How does an antibody grip a helical surface made largely of polar and charged side chains? Water already suits such groups, so a binder has to repay their burial with hydrogen bonds and close packing. The target here is soluble cytochrome b562 from Methylococcaceae, and the binder is an antibody Fv. All structures and effects on binding are computed, not measured, and reflect a prediction model's judgment of the interface.

The target sequence: MNTFKKILATIAMTVMTSSAFAVANPSYEDVKSAIDNTLAKVEEAKAALDNGANNEAVIDLVTDARQLQKDIANNVLDLKRNQASNVLKQARSALQSNEPQSAKESLTDALNRYKEIKQLYASNH

The starting Fv: VH: QVQLVQSGAEVKKPGASVKVSCKAFGYTFTKYAMHWVRQAPGQGLEWVGNISPDGDLTNYAQKFQGRVTMTRDTSISTAYMELSRLRSDDTAVYYCARMNRDIIGFDIWGQGTMVTVSS VL: DIQMTQSPSSVSASVGDRVTIACRASESVNKFVNWYQQRPGKAPQLLIYAASNLQSGVPSRFSGSGSGTDFTLTINSLQPEDFATYYCQQRLTVLRTFGGGTKLEIK

Predicted starting complex, target first:
């Protein structure tokens, strides 16, 4: 790393302390990608359960989906996102109680809810 | 001047198809979704569907599923709605409307295109 | 589908009157209701968004309120240009739905 780049990074960091409190808004593409990543993970969890994966493996996929959905940073979607996350929590609870049919129903519901979030986000632009 | 300009009135027979165009002026066409709303004579507004800003996602009201196709051509800033297998109760004024992404509402409307379906 | 029910379907009023139009959703739509005005022979125009916010250029005699299932549009001191049809619309879901409309006529 050359000395000029280090000096510029230091100067930018000093100037950015007065503007460092400005939070960049996520782009359309960033939120679209977060929705797609969450949807793909929910599909993976449902497919794993349908194919007879053990409950612990499906729980890990559901946990991953709940983490990914936090990146859906859009205030208009907050209601729908929170409802979908609660359905994922229900799926996890069903798996922890060894109730795989209830978990399948919850994962199908969650999948439909994230599909709706995808379409709603695009239609609101 | 921001505006949407639609194609002219159409008269069709039952069973035919119609394709209405909606040309955008004065804004970045590819940053906004386009919606379509119809109004039968003397009746209220009915949402038909929409197409996403980049054109990869469409949503249609259930009664139009299988009969409506919405597309856009970014090279000429034009959106299209095609309705097939027309019947007399499809007679309506068809509006295009821009979604305003900041307020989540239809802030710019085309002038409307009358589609008349009669034998 | 979320049904939007407007009342009254029509109202006759004089210039200077106060008019209130109601809209009820079949299930909660939060604050996600818009109001449109349509003058005879014209395209609709956005009047109010998110239940209570006036669109740019809309006179302050218009106001909106409500959340959940019950929404109200109020016109204070009616003007000649306000004789039109008014539509509520929910935008909570992908499938937008409009109310049936309220026609405001001059007495």
């Amino acid at each position: 790393m050359n000395t000029f780049k280090k000096i510029l990074a230091t100067i930018a960091m000093t100037v950015m302390t007065s503007s460092a409190f400005a939070v960049a808004n996520p782009s359309y593409e960033d939120v679209k990608s977060a929705i797609d990543n969450t949807l793909a993970k929910v599909e993976e969890a449902k497919a794993a359960l349908d194919n007879g994966a053990n409950n612990e493996a499906v729980i890990d996929l559901v946990t991953d989906a709940r983490q990914l959905q936090k990146d859906i940073a859009n205030n208009v979607l907050d209601l729908k996102r929170n409802q979908a996350s609660n359905v994922l929590k229900q799926a996890r609870s069903a798996l922890q109680s060894n109730e795989p049919q209830s978990a399948k129903e919850s994962l199908t519901d969650a999948l439909n809810r994230y599909k709706e979030i995808k379409q709603l986000y695009a239609s609101n632009h | 001047q921001v505006q949407l300009v639609q194609s002219g009135a159409e008269v069709k027979k039952p069973g035919a198809s119609v394709k209405v165009s909606c040309k955008a002026f004065g804004y970045t066409f590819t940053k906004y979704a386009m919606h379509w709303v119809r109004q039968a004579p003397g009746q209220g507004l009915e949402w038909v569907g929409n197409i996403s800003p980049d054109g990869d996602l469409t949503n249609y009201a259930q009664k139009f599923q299988g009969r409506v196709t919405m597309t856009r051509d970014t090279s000429i800033s034009t959106a299209y709605m095609e309705l097939s297998r027309l019947r007399s109760d499809d007679t309506a004024v068809y509006y295009c409307a821009r979604m305003n992404r900041d307020i989540i509402g239809f802030d710019i409307w085309g002038q409307g295109t009358m589609v008349t379906v009669s034998s | 589908d979320i049904q939007m029910t407007q009342s009254p379907s029509s109202v006759s009023a004089s210039v200077g009157d106060r008019v209130t139009i109601a809209c009820r959703a079949s299930e909660s739509v939060n604050k996600f209701v818009n109001w449109y005005q349509q003058r005879p022979g014209k395209a609709p125009q956005l009047l109010i968004y998110a239940a209570s916010n006036l669109q740019s250029g809309v006179p302050s005699r218009f106001s909106g309120s409500g959340s959940g299932t019950d929404f109200t549009l109020t016109i204070n001191s009616l003007q000649p240009e306000d004789f039109a049809t008014y539509y509520c619309q929910q935008r909570l879901t992908v499938l937008r739905t409009f109310g049936g409309g309220t026609k405001l006529e001059i007495k």

Binder residues are marked heavy or light and numbered sequentially along each chain. Each candidate is made from the best design so far and compared with it.

Problem: What happens when heavy A33I puts a branched side chain into CDR-H1?

Solution: The swap is predicted to be strongly deleterious. Heavy A33 rests against target S123, and its backbone hydrogen bonds to that of target H125. With isoleucine, no reliable binding pose emerges. Backbones this close probably leave little room, and alanine stays.

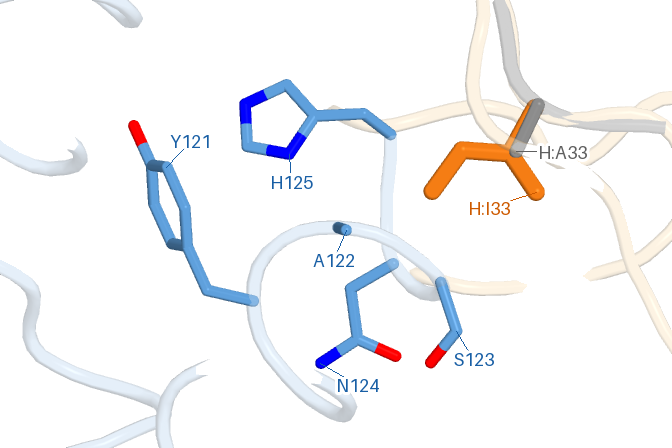
Heavy A33I is overlaid on the earlier pose near target S123 and H125, with the old side chain gray, the new one orange and target residues blue. The close-ups each come from a single predicted structure, whose polar contacts are dashed; a bond that most other predictions lack is treated as absent in the text.

Problem: How does heavy N59Y, an amide exchanged for an aromatic ring in CDR-H2, fare?

Solution: The calculation favors it. The asparagine both hydrogen bonds to target Q119 and lies against it, while tyrosine keeps only the packing. A broad ring may cover the glutamine well enough to outweigh a bond that water could also supply. Heavy Y59 is carried forward.

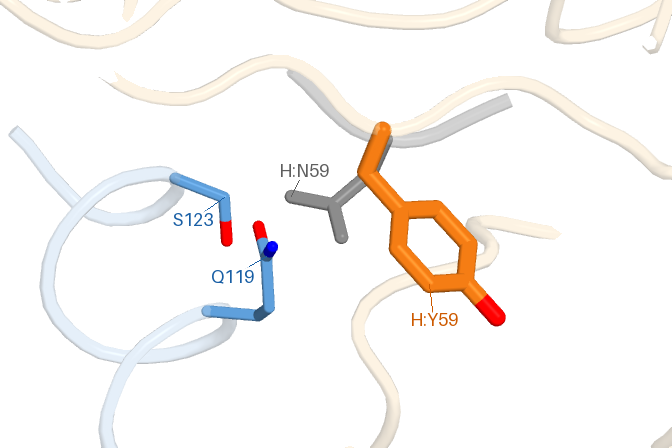
Heavy N59Y is shown with target Q119 and S123.

Problem: What follows from pairing heavy K31E in CDR-H1 with heavy M99A in CDR-H3?

Solution: The predicted effect is negative, and neither swap is kept. Heavy position 31 only grazes target H125 with either charge. Heavy M99 fits against target N124 and H125, which alanine scarcely reaches. Lost packing is a plausible cause, though the charge reversal may contribute.

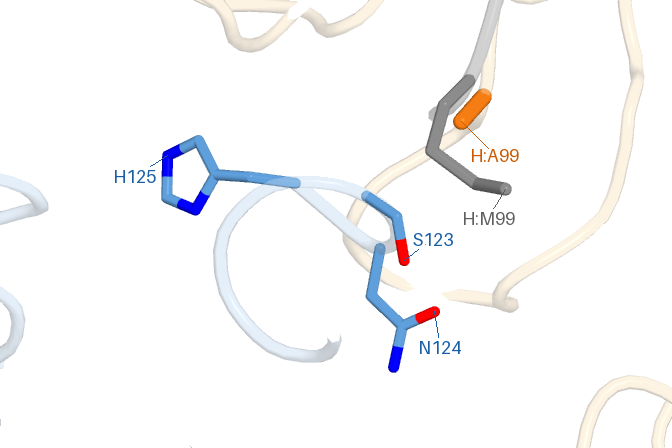
Heavy M99A appears beside target S123, N124 and H125.

Problem: Does combining heavy R101G in CDR-H3 with light V94I in CDR-L3 help or hurt?

Solution: This candidate is strongly disfavored by the calculation and is dropped. Light I94 meets target Q119 and L120 as valine does, but glycine gives up the arginine's packing against target H125. Heavy D102 and I103 now reach target N74 and N75, respectively, while heavy I104 leaves target V76 and N124, and light L92 leaves target K80. Glycine's flexibility may let the loop shift, although the two swaps cannot be separated.

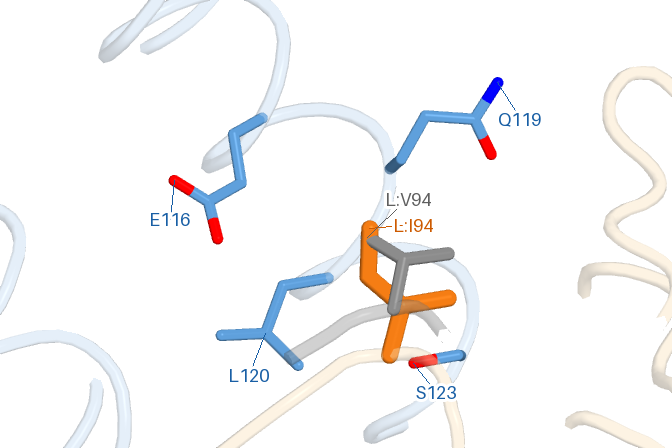
Light V94I is drawn among target E116, Q119, L120 and S123.

Problem: What does heavy D56Y do by trading a CDR-H2 carboxylate for a ring?

Solution: Its predicted effect is large and negative, so aspartate stays. Heavy D56 forms a salt bridge with target K32, whereas the tyrosine variant cannot be placed with confidence. The ring's bulk could matter as much as the missing charge, so this does not establish that the bridge is essential.

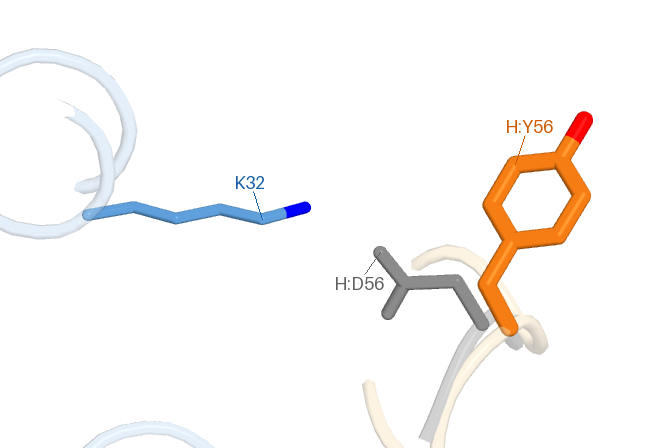
Heavy D56Y is laid onto the earlier pose beside target K32.

Problem: How do heavy N50W in CDR-H2 and heavy M99L perform together?

Solution: They are predicted to be highly deleterious, and both are discarded. Heavy N50 sits against target S123, and tryptophan extends that contact to target Q119 and A122. Leucine keeps target N124 but loses H125. Light F32 gains target V76, while heavy A33 and P53 lose their packing with target S123 and Y28, respectively. The indole may wedge the surfaces out of register, but leucine could share the blame.

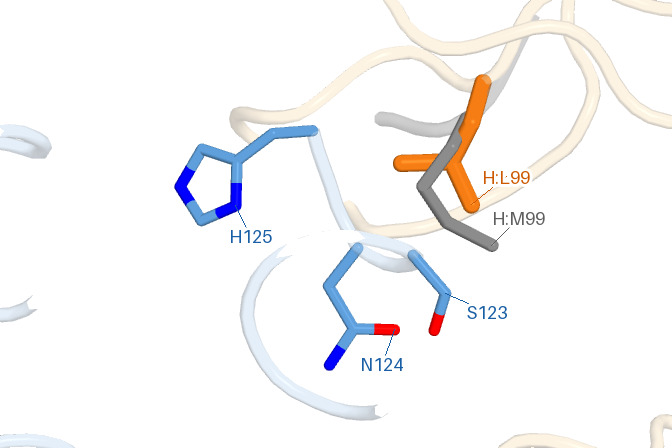
Heavy M99L is shown near target S123, N124 and H125.

Problem: What if heavy Y59N restores the asparagine while heavy M99A shortens the methionine?

Solution: The calculation strongly disfavors the pair, and the best design so far stands. Tyrosine's packing with target Q119 and methionine's with target N124 and H125 give way to a complex too uncertain to read. Undoing a favored swap presumably explains part of the drop, and the small alanine may add to it.

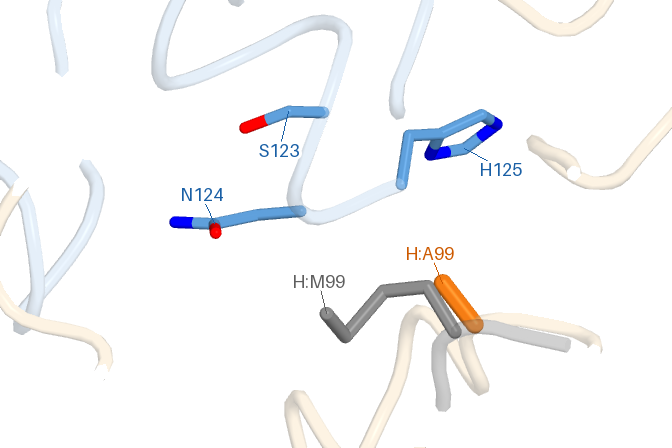
Target S123, N124 and H125 are drawn around heavy M99A.

Problem: What comes of lengthening a CDR-H2 side chain with heavy S52M?

Solution: The predicted effect is sharply negative. Serine only brushes target Y28 and A122, and methionine yields no dependable pose. A light contact need not mean spare room: this position may be too tight for a long side chain, or serine may support the loop's shape. Serine is retained.

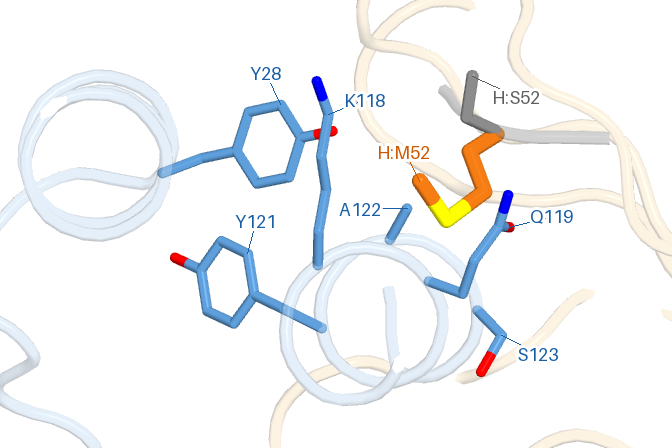
Heavy S52M is superimposed on the earlier pose near target Y28, K118 and A122.

Problem: How does heavy M99T fare on its own?

Solution: It is predicted to be neutral, and methionine stays. Threonine still packs against target N124 and H125. Light R96 gains a hydrogen bond to the backbone of target S123, while heavy A33 and P53 lose packing with target S123 and H125, respectively. A shorter, more polar side chain apparently serves here if it still reaches the target.

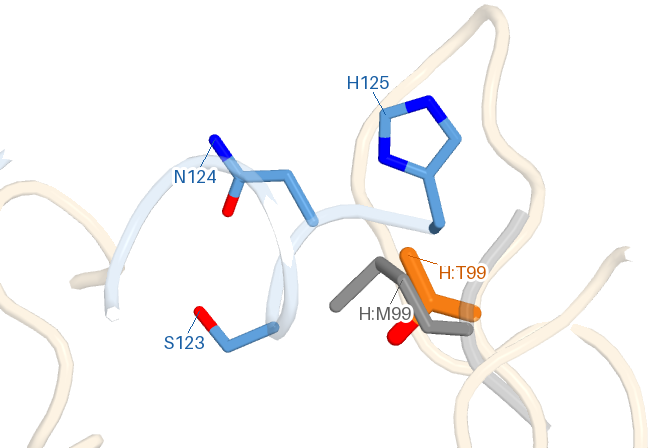
Heavy M99T is pictured with target S123, N124 and H125.

Problem: What results when heavy Y59N accompanies heavy M99R?

Solution: The combination is predicted to be strongly deleterious and is set aside. It replaces the ring at target Q119 and the methionine at target N124 and H125, and no trustworthy pose shows what takes over. A long, charged arginine may be hard to bury, but its cost is entangled with the loss of tyrosine.

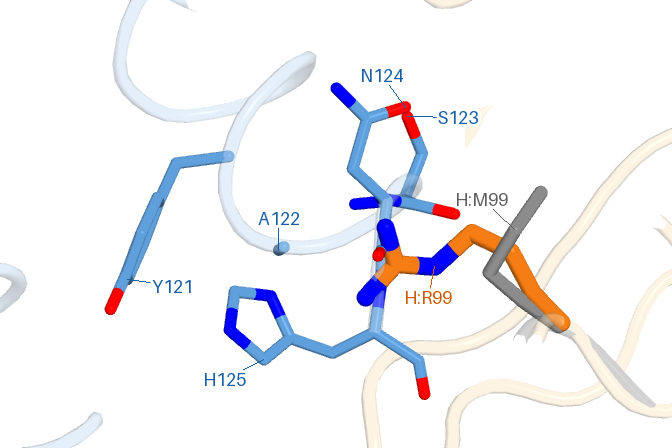
Heavy M99R is overlaid on the earlier pose alongside target residues Y121 through H125.

Problem: What is the effect of heavy Y32L, which removes a ring from CDR-H1?

Solution: The calculation is indifferent, so tyrosine remains. Both side chains lie against target H125, and the only contact lost is between heavy A33 and target S123. Leucine seems to offer enough surface without being aromatic.

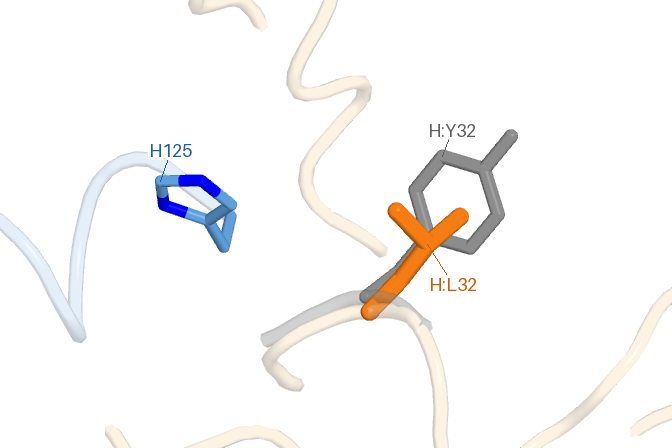
Heavy Y32L is shown next to target H125.

Problem: How does a candidate with two new serines, heavy P53S and heavy R101S, compare?

Solution: The predicted effect is about nil, and neither is adopted. Proline's packing with target Y28 and H125 becomes hydrogen bonding to the H125 backbone, and heavy D54 gains a bond to target Y28. Heavy S101 gives up the arginine's contact with target H125 and only skims N124, while heavy M99 also loses H125. New polar contacts may offset the lost packing.

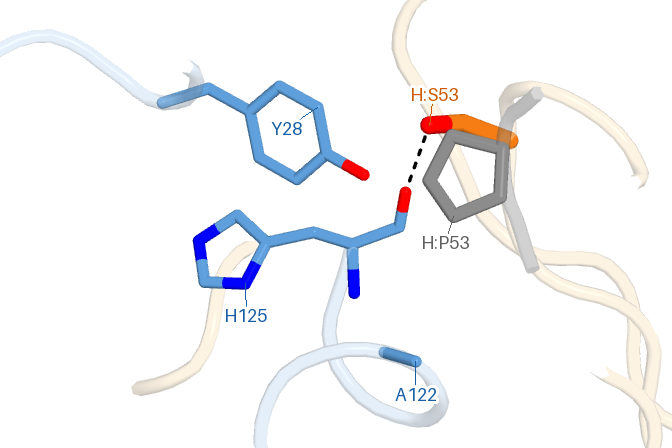
Heavy P53S appears with target Y28, A122 and H125.

Problem: What changes when light T93V replaces a hydroxyl with a methyl in CDR-L3?

Solution: This swap is predicted to be neutral, and threonine is kept. Both residues make only glancing contact with target K80, E116 and L120. Their similar shapes and marginal position probably leave little to distinguish them.

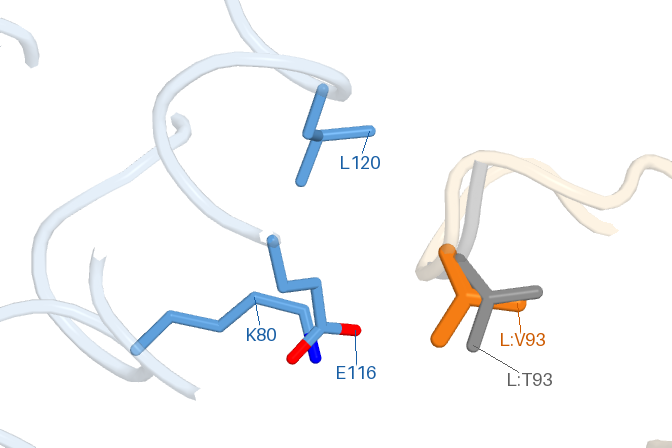
Light T93V is drawn near target K80, E116 and L120.

Problem: Where does heavy P53K together with light L92A lead?

Solution: The pair is predicted to be beneficial, and both swaps enter the best design so far. Lysine keeps proline's packing with target Y28 but not H125, and alanine largely withdraws from target K80, where leucine rests. Light F32 gains target V76. Heavy A33 loses target S123, and heavy D54 and D56 both lose their salt bridges to target K32, which therefore seem dispensable. These contacts do not readily explain the gain, and neither swap can take sole credit.

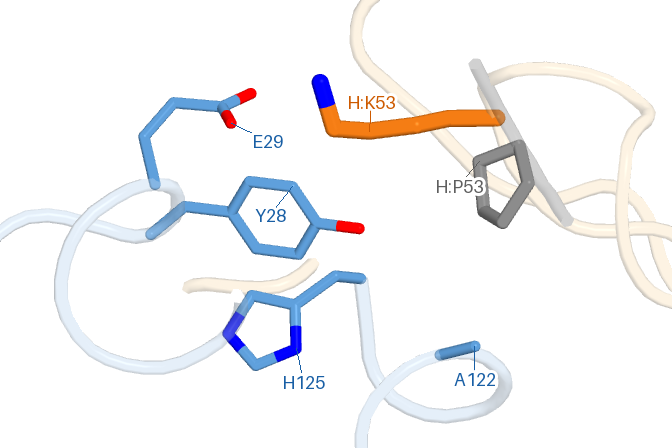
Heavy P53K is shown among target Y28, E29, A122 and H125.

Problem: What does light R91Y bring about in CDR-L3?

Solution: The predicted effect is positive, and the swap is kept. Arginine hardly reaches target V76 and L120, whereas tyrosine settles against V76. An uncharged ring plausibly suits this nonpolar patch better than a guanidinium group. Heavy M99 meanwhile loses contact with target H125.

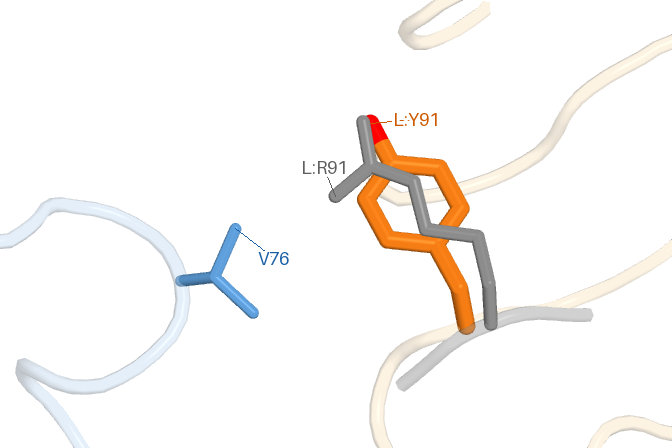
Light R91Y is pictured beside target V76.

The best design overall carries heavy N59Y, heavy P53K, light R91Y and light L92A. The calculation favors it by a wide margin over the start, and its interface is predicted with confidence.

Its sequence: VH: QVQLVQSGAEVKKPGASVKVSCKAFGYTFTKYAMHWVRQAPGQGLEWVGNISKDGDLTYYAQKFQGRVTMTRDTSISTAYMELSRLRSDDTAVYYCARMNRDIIGFDIWGQGTMVTVSS VL: DIQMTQSPSSVSASVGDRVTIACRASESVNKFVNWYQQRPGKAPQLLIYAASNLQSGVPSRFSGSGSGTDFTLTINSLQPEDFATYYCQQYATVLRTFGGGTKLEIK

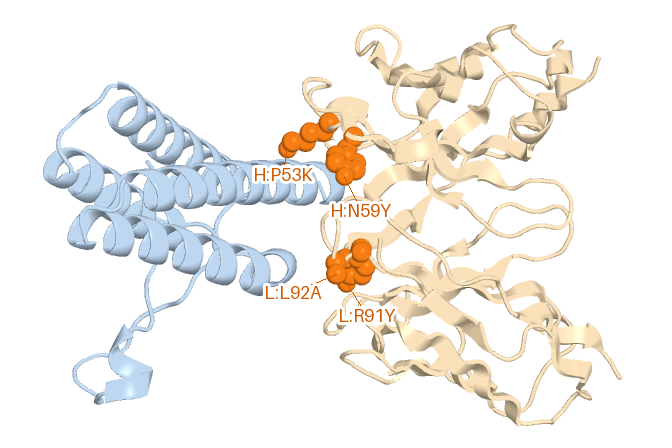
The whole final complex shows the target in pale blue and the binder in pale orange, with side chains that differ from the start as orange spheres.

The predictions favor a binder that fits closely around the target's C-terminal end. Polar groups anchor it: heavy H35 bonds to the backbone of target S123, light R96 to target S123 and N124, and the backbones of heavy A33 and T58 to target H125 and Q119, respectively. Heavy M99 and I104 cover target N124, and heavy R101 lies against target H125. Threonine also serves at heavy position 99, while alanine, leucine and arginine appear there only in disfavored pairs.

Around this center, the predictions favor tyrosine at heavy position 59 against target Q119 and at light position 91 against target V76, alongside light F32. Aliphatic side chains add packing, with light V94 at target Q119 and L120 and heavy L57 at target K118. Heavy K53 against target Y28 is favored in company with a small light A92.

The predictions argue against bulk at heavy positions 33 and 52 and against tyrosine at heavy position 56, even though salt bridges to target K32 appear optional. Tryptophan at heavy position 50 and glycine at heavy position 101 also look risky, with less certainty because each is tested only alongside another swap.